# Fitting a minibinder to a small metal-handling protein

How do you grip a surface with so few large hydrophobic side chains? This site, on a heavy metal transport/detoxification protein from Ectothiorhodospira, mixes glycines, cysteines and an alanine with polar and charged residues, plus just one leucine and one phenylalanine. A binder has to cover the small residues without burying polar groups unpaired.

Target sequence: MSITLTLSNIQCGACANSIKKGLGQLPGVGQVDVDVATGNVTVDADPALRDTLVERLTELGFPEKNG

Starting minibinder, 84 residues: SKFREISAEIEGGVAYIFFKGELIAESEIRNDQDVIKLLMTAGKRLGLSEKDAKEIINELMDEKFEKGISLEDVVIRFVERLRN

Predicted starting complex, target first:
Amino acid sequence: MSITLTLSNIQCGACANSIKKGLGQLPGVGQVDVDVATGNVTVDADPALRDTLVERLTELGFPEKNG
Amino acid sequence: SKFREISAEIEGGVAYIFFKGELIAESEIRNDQDVIKLLMTAGKRLGLSEKDAKEIINELMDEKFEKGISLEDVVIRFVERLRN
Repeated sequence: MSITLTLSNIQCGACANSIKKGLGQLPGVGQVDVDVATGNVTVDADPALRDTLVERLTELGFPEKNG
Repeated sequence: SKFREISAEIEGGVAYIFFKGELIAESEIRNDQDVIKLLMTAGKRLGLSEKDAKEIINELMDEKFEKGISLEDVVIRFVERLRN
């Protein structure tokens, strides 16, 4: 199962690693794919985790584009 | 290394990076993106390739996630890494 998020304001080339690591620490999160150019993040996780993923990303400085 | 005159000061939640007494980068350090952008900017101004700067930053951010070091410590360790 996967969740796709579109983040606003990814402004750095090194941000993908922090997004992957920051989400990967959460229980039940599998593979994380980040496309910095588009702001698209695909997360292997139960759809019920969406709000948790969004909250974590906001804490890291990567708020969702269309909340 | 050629970056021995780099230093950092952190005051009031803002990090300041100096090279040879000149401010080269400045940012609030409230979250991971702030710090990563700050360090990429500093690296660029010092003439590091984007690849080299990303490598250092990724290693330090890995330590943040694995060992719980603060964002302030990430800034300081970046400077220390370049001074050596």

At the start, binder N31, D32 and Q33 meet the target around L60 and G61, while binder I36 and K37 sit by the target's cysteine-bearing segment. Positions 32 to 37 belong to the binder's first helix. Its second helix lays K54, N58, D62 and F65 along the target helix running from G13 to Q25.

All structures and effects on binding here are computed, not measured. Each mutant is built on, and compared with, the best design so far, which I call the working design.

## 1. D34→M

D34→M is predicted to bind tighter than the starting design. Neither side chain at this first-helix position keeps a steady contact with the target, and the changes appear elsewhere. Binder I57 now rests against target A14. Binder Q33 gains packing with target G61 but loses its contact with C15 and its hydrogen bonds to the N9 and Q11 backbones.

Methionine suits a helix better than aspartate, so an indirect effect is plausible, though the contacts don't establish it. M34 is carried forward.

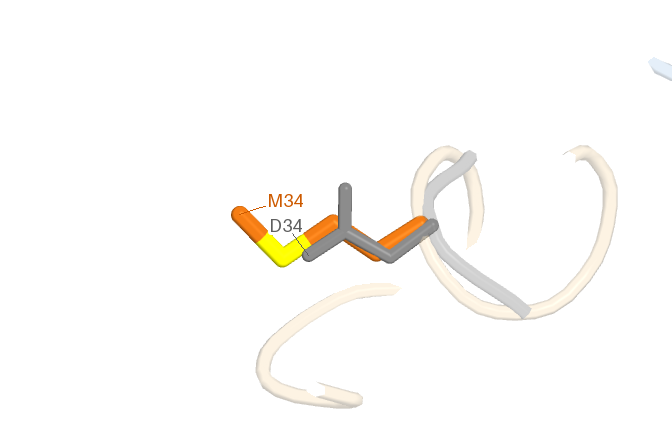
D34→M, with the old side chain gray and the new one orange; target residues, blue in the close-ups, are too distant to appear here. In every panel, a dashed line is a polar contact in that particular model; the text follows the consensus of the predictions, so the two can differ.

## 2. D62→R

Carrying D62→R, the binder is expected to attach less firmly. The second-helix aspartate hydrogen-bonds to target N17 and forms a salt bridge with target K21, whereas arginine only grazes that lysine. Losing both interactions and putting like charges together probably explains the drop, despite a new hydrogen bond from binder D32 to target S18. D62 stays.

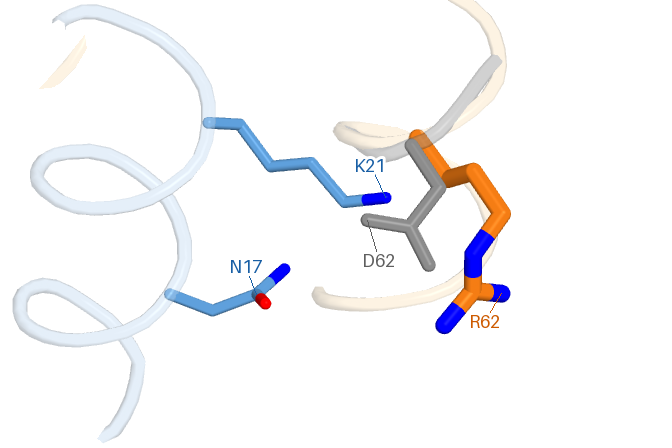
D62→R beside target N17 and K21.

## 3. F65→T

For F65→T, the prediction is a loss of affinity. From the second helix, phenylalanine spreads across target S18, K21, G22, Q25 and L60. Threonine retains only the packing and backbone hydrogen bond with Q25, and seems too small to cover the patch. Binder D32 again picks up target S18, but the working design keeps F65.

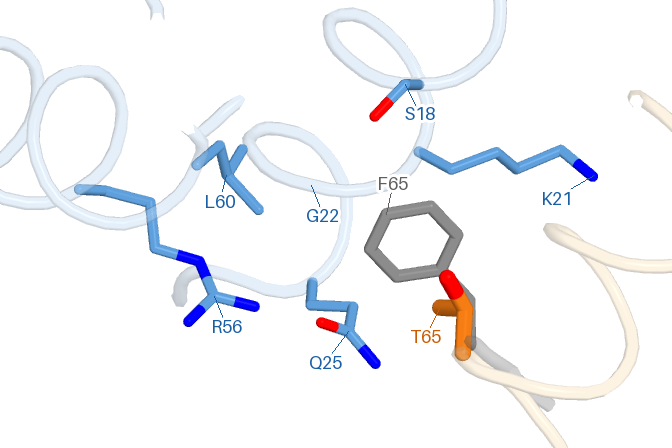
F65→T with target S18, K21, G22, Q25, R56 and L60.

## 4. K37→S

With K37→S included, the binder is predicted to outbind the working design. This lysine touched target Q11 and C12 in the starting complex, but by now it has no steady partner. Serine just brushes Q11. Meanwhile, binder D32 gains its hydrogen bond to target S18, and binder I36 loses contact with target C12.

Removing a long, unpaired charge near the interface may help, although the contacts offer no clear explanation. S37 joins M34 in the working design.

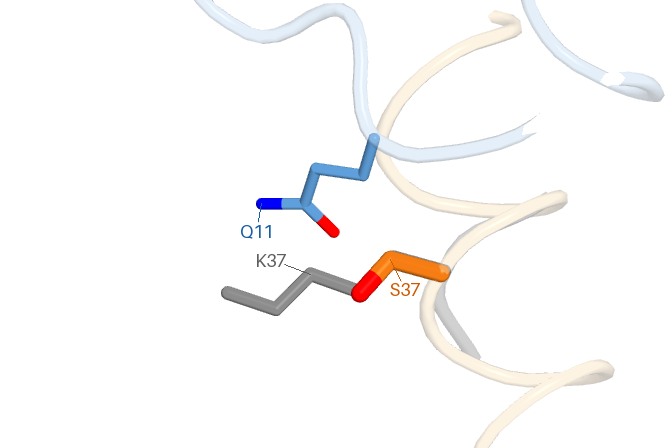
K37→S near target Q11.

## 5. F65→T with S37 present

F65→T on the updated design gives a far worse binder in the model. Threonine now reaches target K21 as well as Q25 and keeps the backbone hydrogen bond, but the ring's contacts with target S18, G22 and L60 are gone. A loss in both backgrounds suggests that the ring's breadth matters. The mutation is dropped.

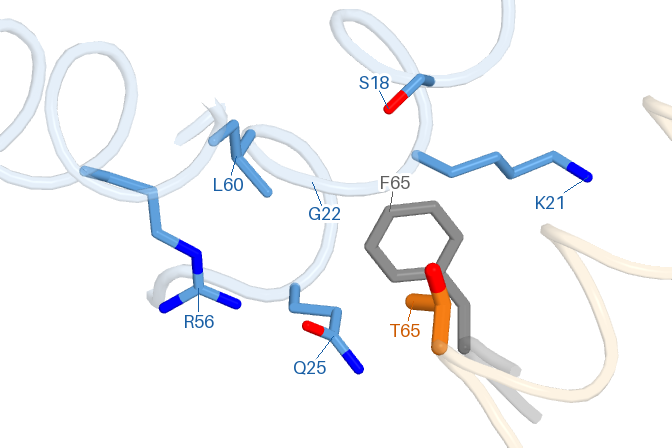
F65→T facing target S18, K21, G22, Q25, R56 and L60.

## 6. D32→M and F65→S

Together, D32→M and F65→S make the modelled binder far less sticky. Before, D32 hydrogen-bonds to target S18 and holds target L60 through packing and a backbone hydrogen bond, while F65 covers its patch. The mutant cannot be placed reliably, so its contacts are unknown. Losing the ring is a reasonable suspect, but this pair cannot apportion blame. Neither mutation is kept.

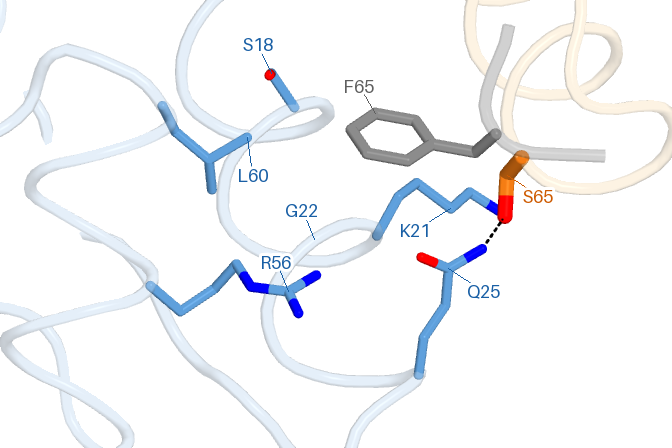
F65→S with target S18, K21, G22, Q25, R56 and L60.

## 7. S37→Y and F65→E

The combination of S37→Y and F65→E is predicted to bind far more loosely than the working design. It puts a bulky ring where serine skimmed target Q11, and a carboxylate where phenylalanine covered the target helix. You might expect glutamate to pair with target K21, but there is no trustworthy bound structure in which to check. Either mutation could contribute, and both are discarded.

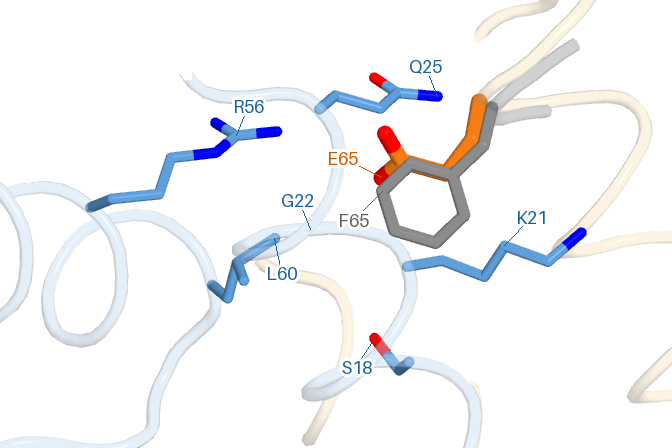
F65→E beside target S18, K21, G22, Q25, R56 and L60.

## 8. N31→Y

Carrying N31→Y, the binder is expected to hold the target less firmly. This loop position lies against target L60 and G61 with either side chain, so the larger ring finds no new partner. Binder E66 gains a salt bridge to target K21, while binder D32 loses its hydrogen bond to target S18. That trade doesn't clearly explain the decline. N31 stays.

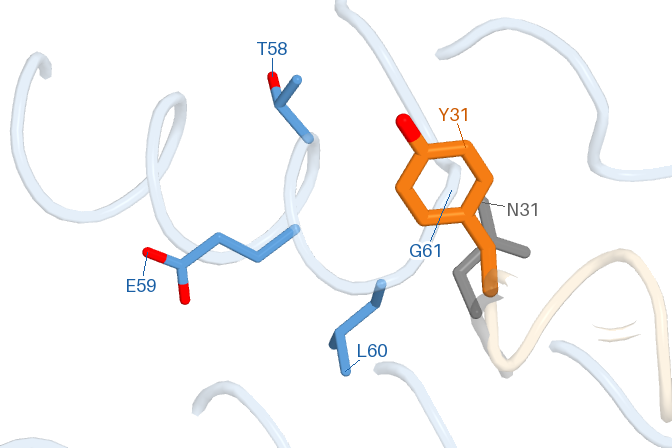
N31→Y next to target T58, E59, L60 and G61.

## 9. F65→N

For F65→N, the computed result is a large affinity loss. Asparagine makes only glancing contact with target K21 and Q25, giving up both the broad packing and the backbone hydrogen bond to Q25. A short polar amide appears a poor substitute for a ring, even among polar neighbours. The working design is unchanged.

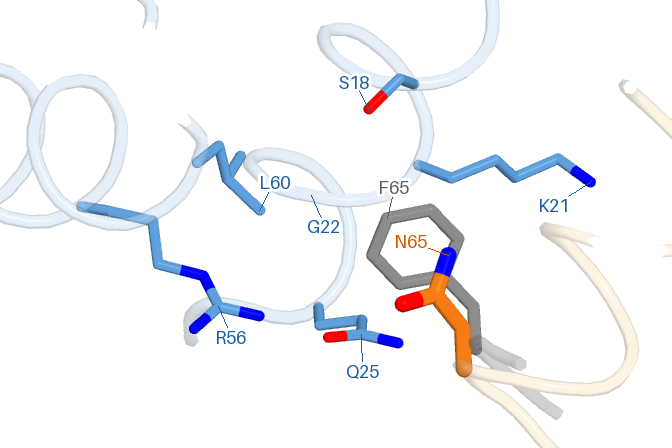
F65→N with target S18, K21, G22, Q25, R56 and L60.

## 10. D32→T and Q33→S

With D32→T and Q33→S included, predicted binding tracks the working design closely. Threonine loses the hydrogen bond to target S18 but still leans on L60. Serine gives up target N9, stays against G61 and F62, and adds a hydrogen bond to the G61 backbone.

Both positions keep their backbone-to-backbone hydrogen bonds with target L60. These need no particular side chain, which may explain the tolerance. Neither mutation is adopted.

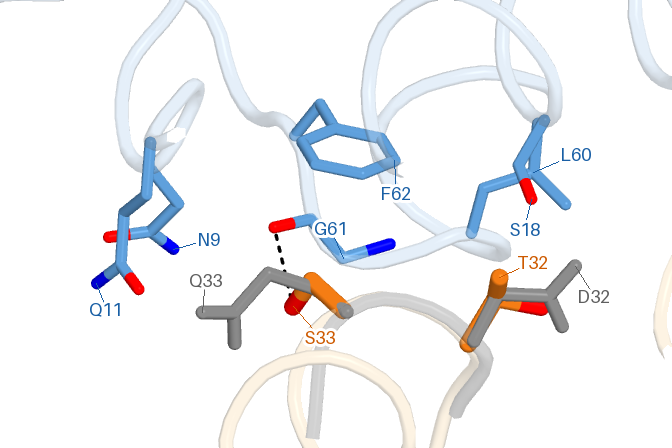
D32→T and Q33→S among target N9, Q11, S18, L60, G61 and F62.

## 11. F65→S

F65→S alone gives a far worse predicted binder. Serine hydrogen-bonds to target Q25 but preserves none of the ring's packing, and that polar contact apparently cannot compensate. So this mutation is enough for a large loss even without the D32→M that accompanied it in mutant 6. It is not kept.

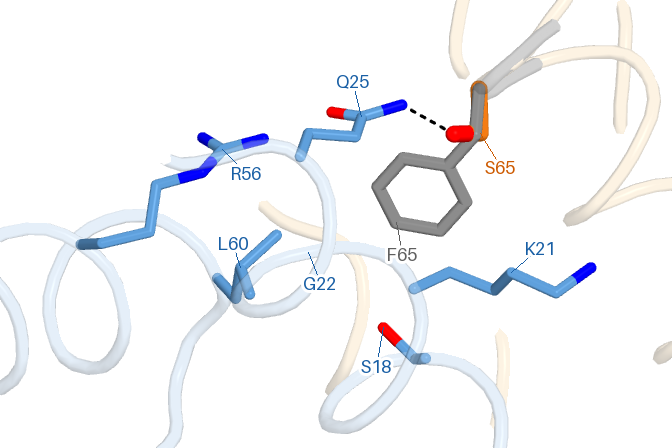
F65→S facing target S18, K21, G22, Q25, R56 and L60.

## 12. K54→E and F65→Y

Together, K54→E and F65→Y make the modelled binder stickier. On the second helix, K54 touches only target G13 at this stage, whereas glutamate contacts both C12 and G13 and hydrogen-bonds to the G13 backbone. That glycine lies at the start of a target helix, where exposed backbone NH groups generally welcome a negative charge.

Tyrosine keeps a ring over target K21, G22 and Q25, though it loses the S18 and L60 contacts and the backbone hydrogen bond to Q25. Elsewhere, binder D32 gains packing with target S18, and binder N31 loses target G61. Neither mutation is isolated, so the credit belongs to the pair. Both enter the working design.

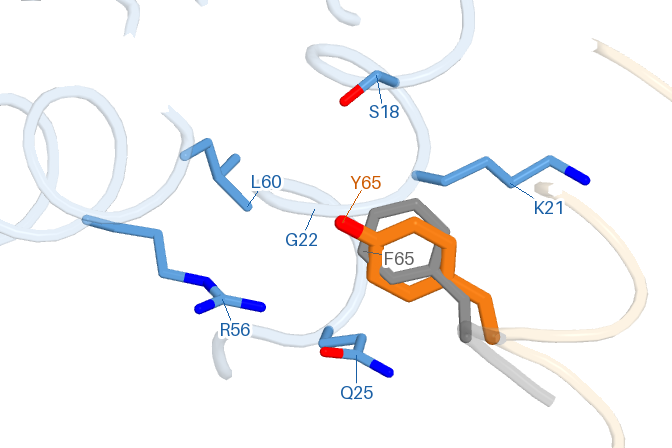
F65→Y with target S18, K21, G22, Q25, R56 and L60.

## 13. Q33→S

Q33→S is predicted to be about indistinguishable from the working design. Serine again trades contact with target N9 for a hydrogen bond to the G61 backbone, retaining the packing with target G61 and F62 and the backbone bond to L60. Binder N31 regains target G61, while binder D32 stops packing against L60. These exchanges seem to cancel, and Q33 stays.

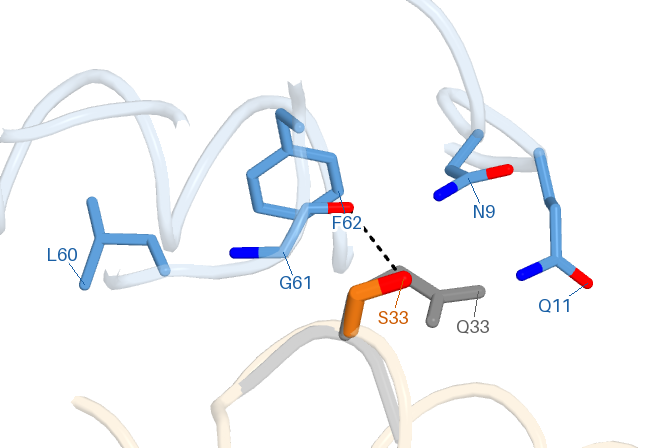
Q33→S near target N9, Q11, L60, G61 and F62.

## 14. I57→L

Carrying I57→L, the binder is expected to attach about as firmly as before. Both isomers reach from the second helix to target A14, whose methyl group seems equally content with either branching pattern. I57 is retained.

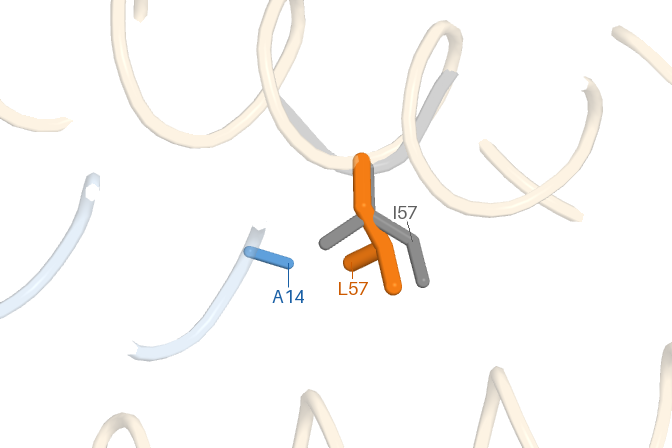
I57→L beside target A14.

## 15. D32→A

For D32→A, the prediction is little change in affinity. Alanine loses the hydrogen bond to target S18 and the packing against S18 and L60, but preserves the backbone bond to L60. Binder Y65 now touches and hydrogen-bonds to target S18, and binder N31 regains target G61. The aspartate side chain looks dispensable, perhaps partly because tyrosine takes over its partner. With no gain, D32 stays.

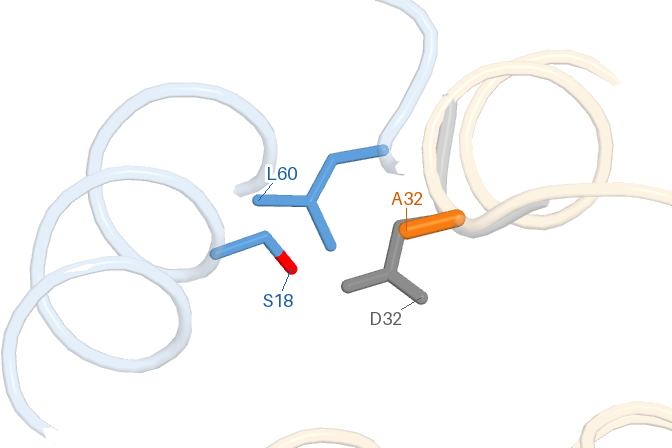
D32→A with target S18 and L60.

## 16. M40→E and D62→G

With M40→E and D62→G included, the binder is predicted to underperform the working design. First-helix position 40 contacts target C12 as either methionine or glutamate. Glycine at 62, however, loses the hydrogen bond to target N17 and the salt bridge to K21, and may loosen its own helix. Binder E54 also exchanges its target C12 contact and G13 hydrogen bond for packing with A14, while binder N31 regains target G61.

Given mutant 2, losing the aspartate is a plausible cause, but M40→E may contribute. Both are dropped.

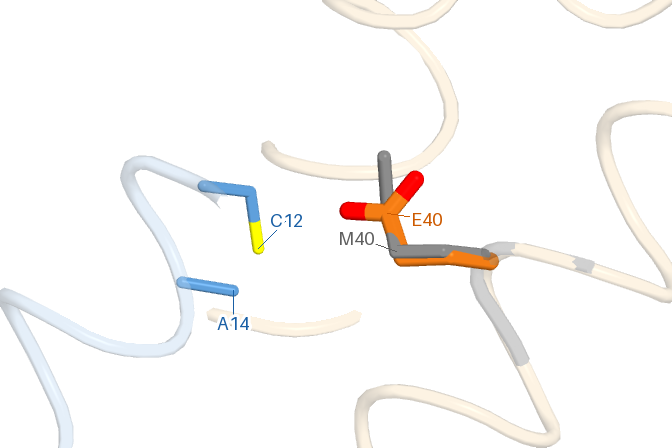
M40→E near target C12 and A14.

## 17. E66→K

E66→K brings essentially no change in predicted binding. This second-helix glutamate only skims target K21, and lysine has no lasting target contact. The position is probably too peripheral for a charge reversal to matter. E66 stays.

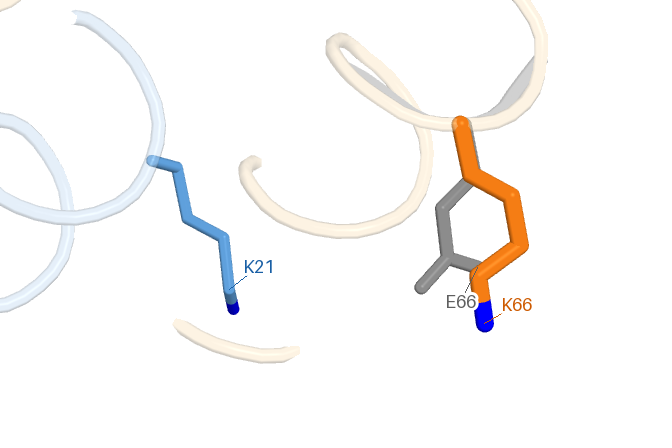
E66→K beside target K21.

## What this target wants from a binder

The best design overall is mutant 12, carrying D34→M, K37→S, K54→E and F65→Y. It is predicted to bind far better than the start, with a confidently modelled interface.

Final sequence: SKFREISAEIEGGVAYIFFKGELIAESEIRNDQMVISLLMTAGKRLGLSEKDAEEIINELMDEKYEKGISLEDVVIRFVERLRN

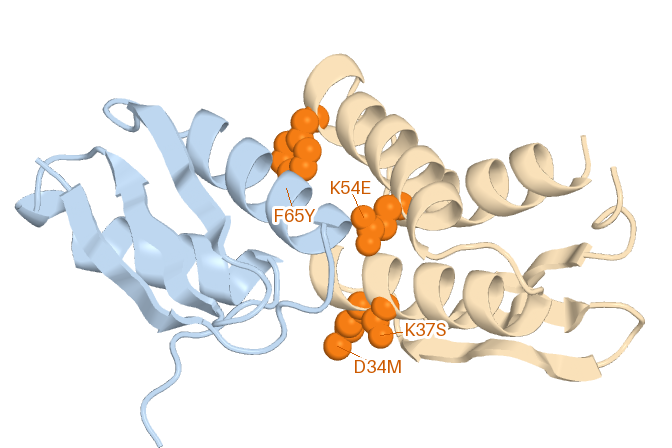
The final complex, with the target pale blue, the binder pale orange and side chains that differ from the start as orange spheres.

The predictions most clearly favor an aromatic ring at binder position 65, lying over target K21, G22 and Q25, where glycine's lack of a side chain plausibly leaves room. They also favor aspartate at binder 62, paired with target N17 and K21. Glutamate at binder 54, by target G13, is favored in combination with Y65.

Binder positions 32 and 33 bond to target L60 through their backbones and tolerate the smaller side chains tested. Binder I36, M40 and I57 provide nonpolar cover for target C12, A14 and C15, with leucine equally acceptable at 57. Methionine at binder 34 and serine at 37 are preferred despite making little or no direct contact.

On the binder, the predictions argue against small or polar nonaromatic replacements at 65, a positive charge at 62, the pairing of E40 with G62, and tyrosine at 31.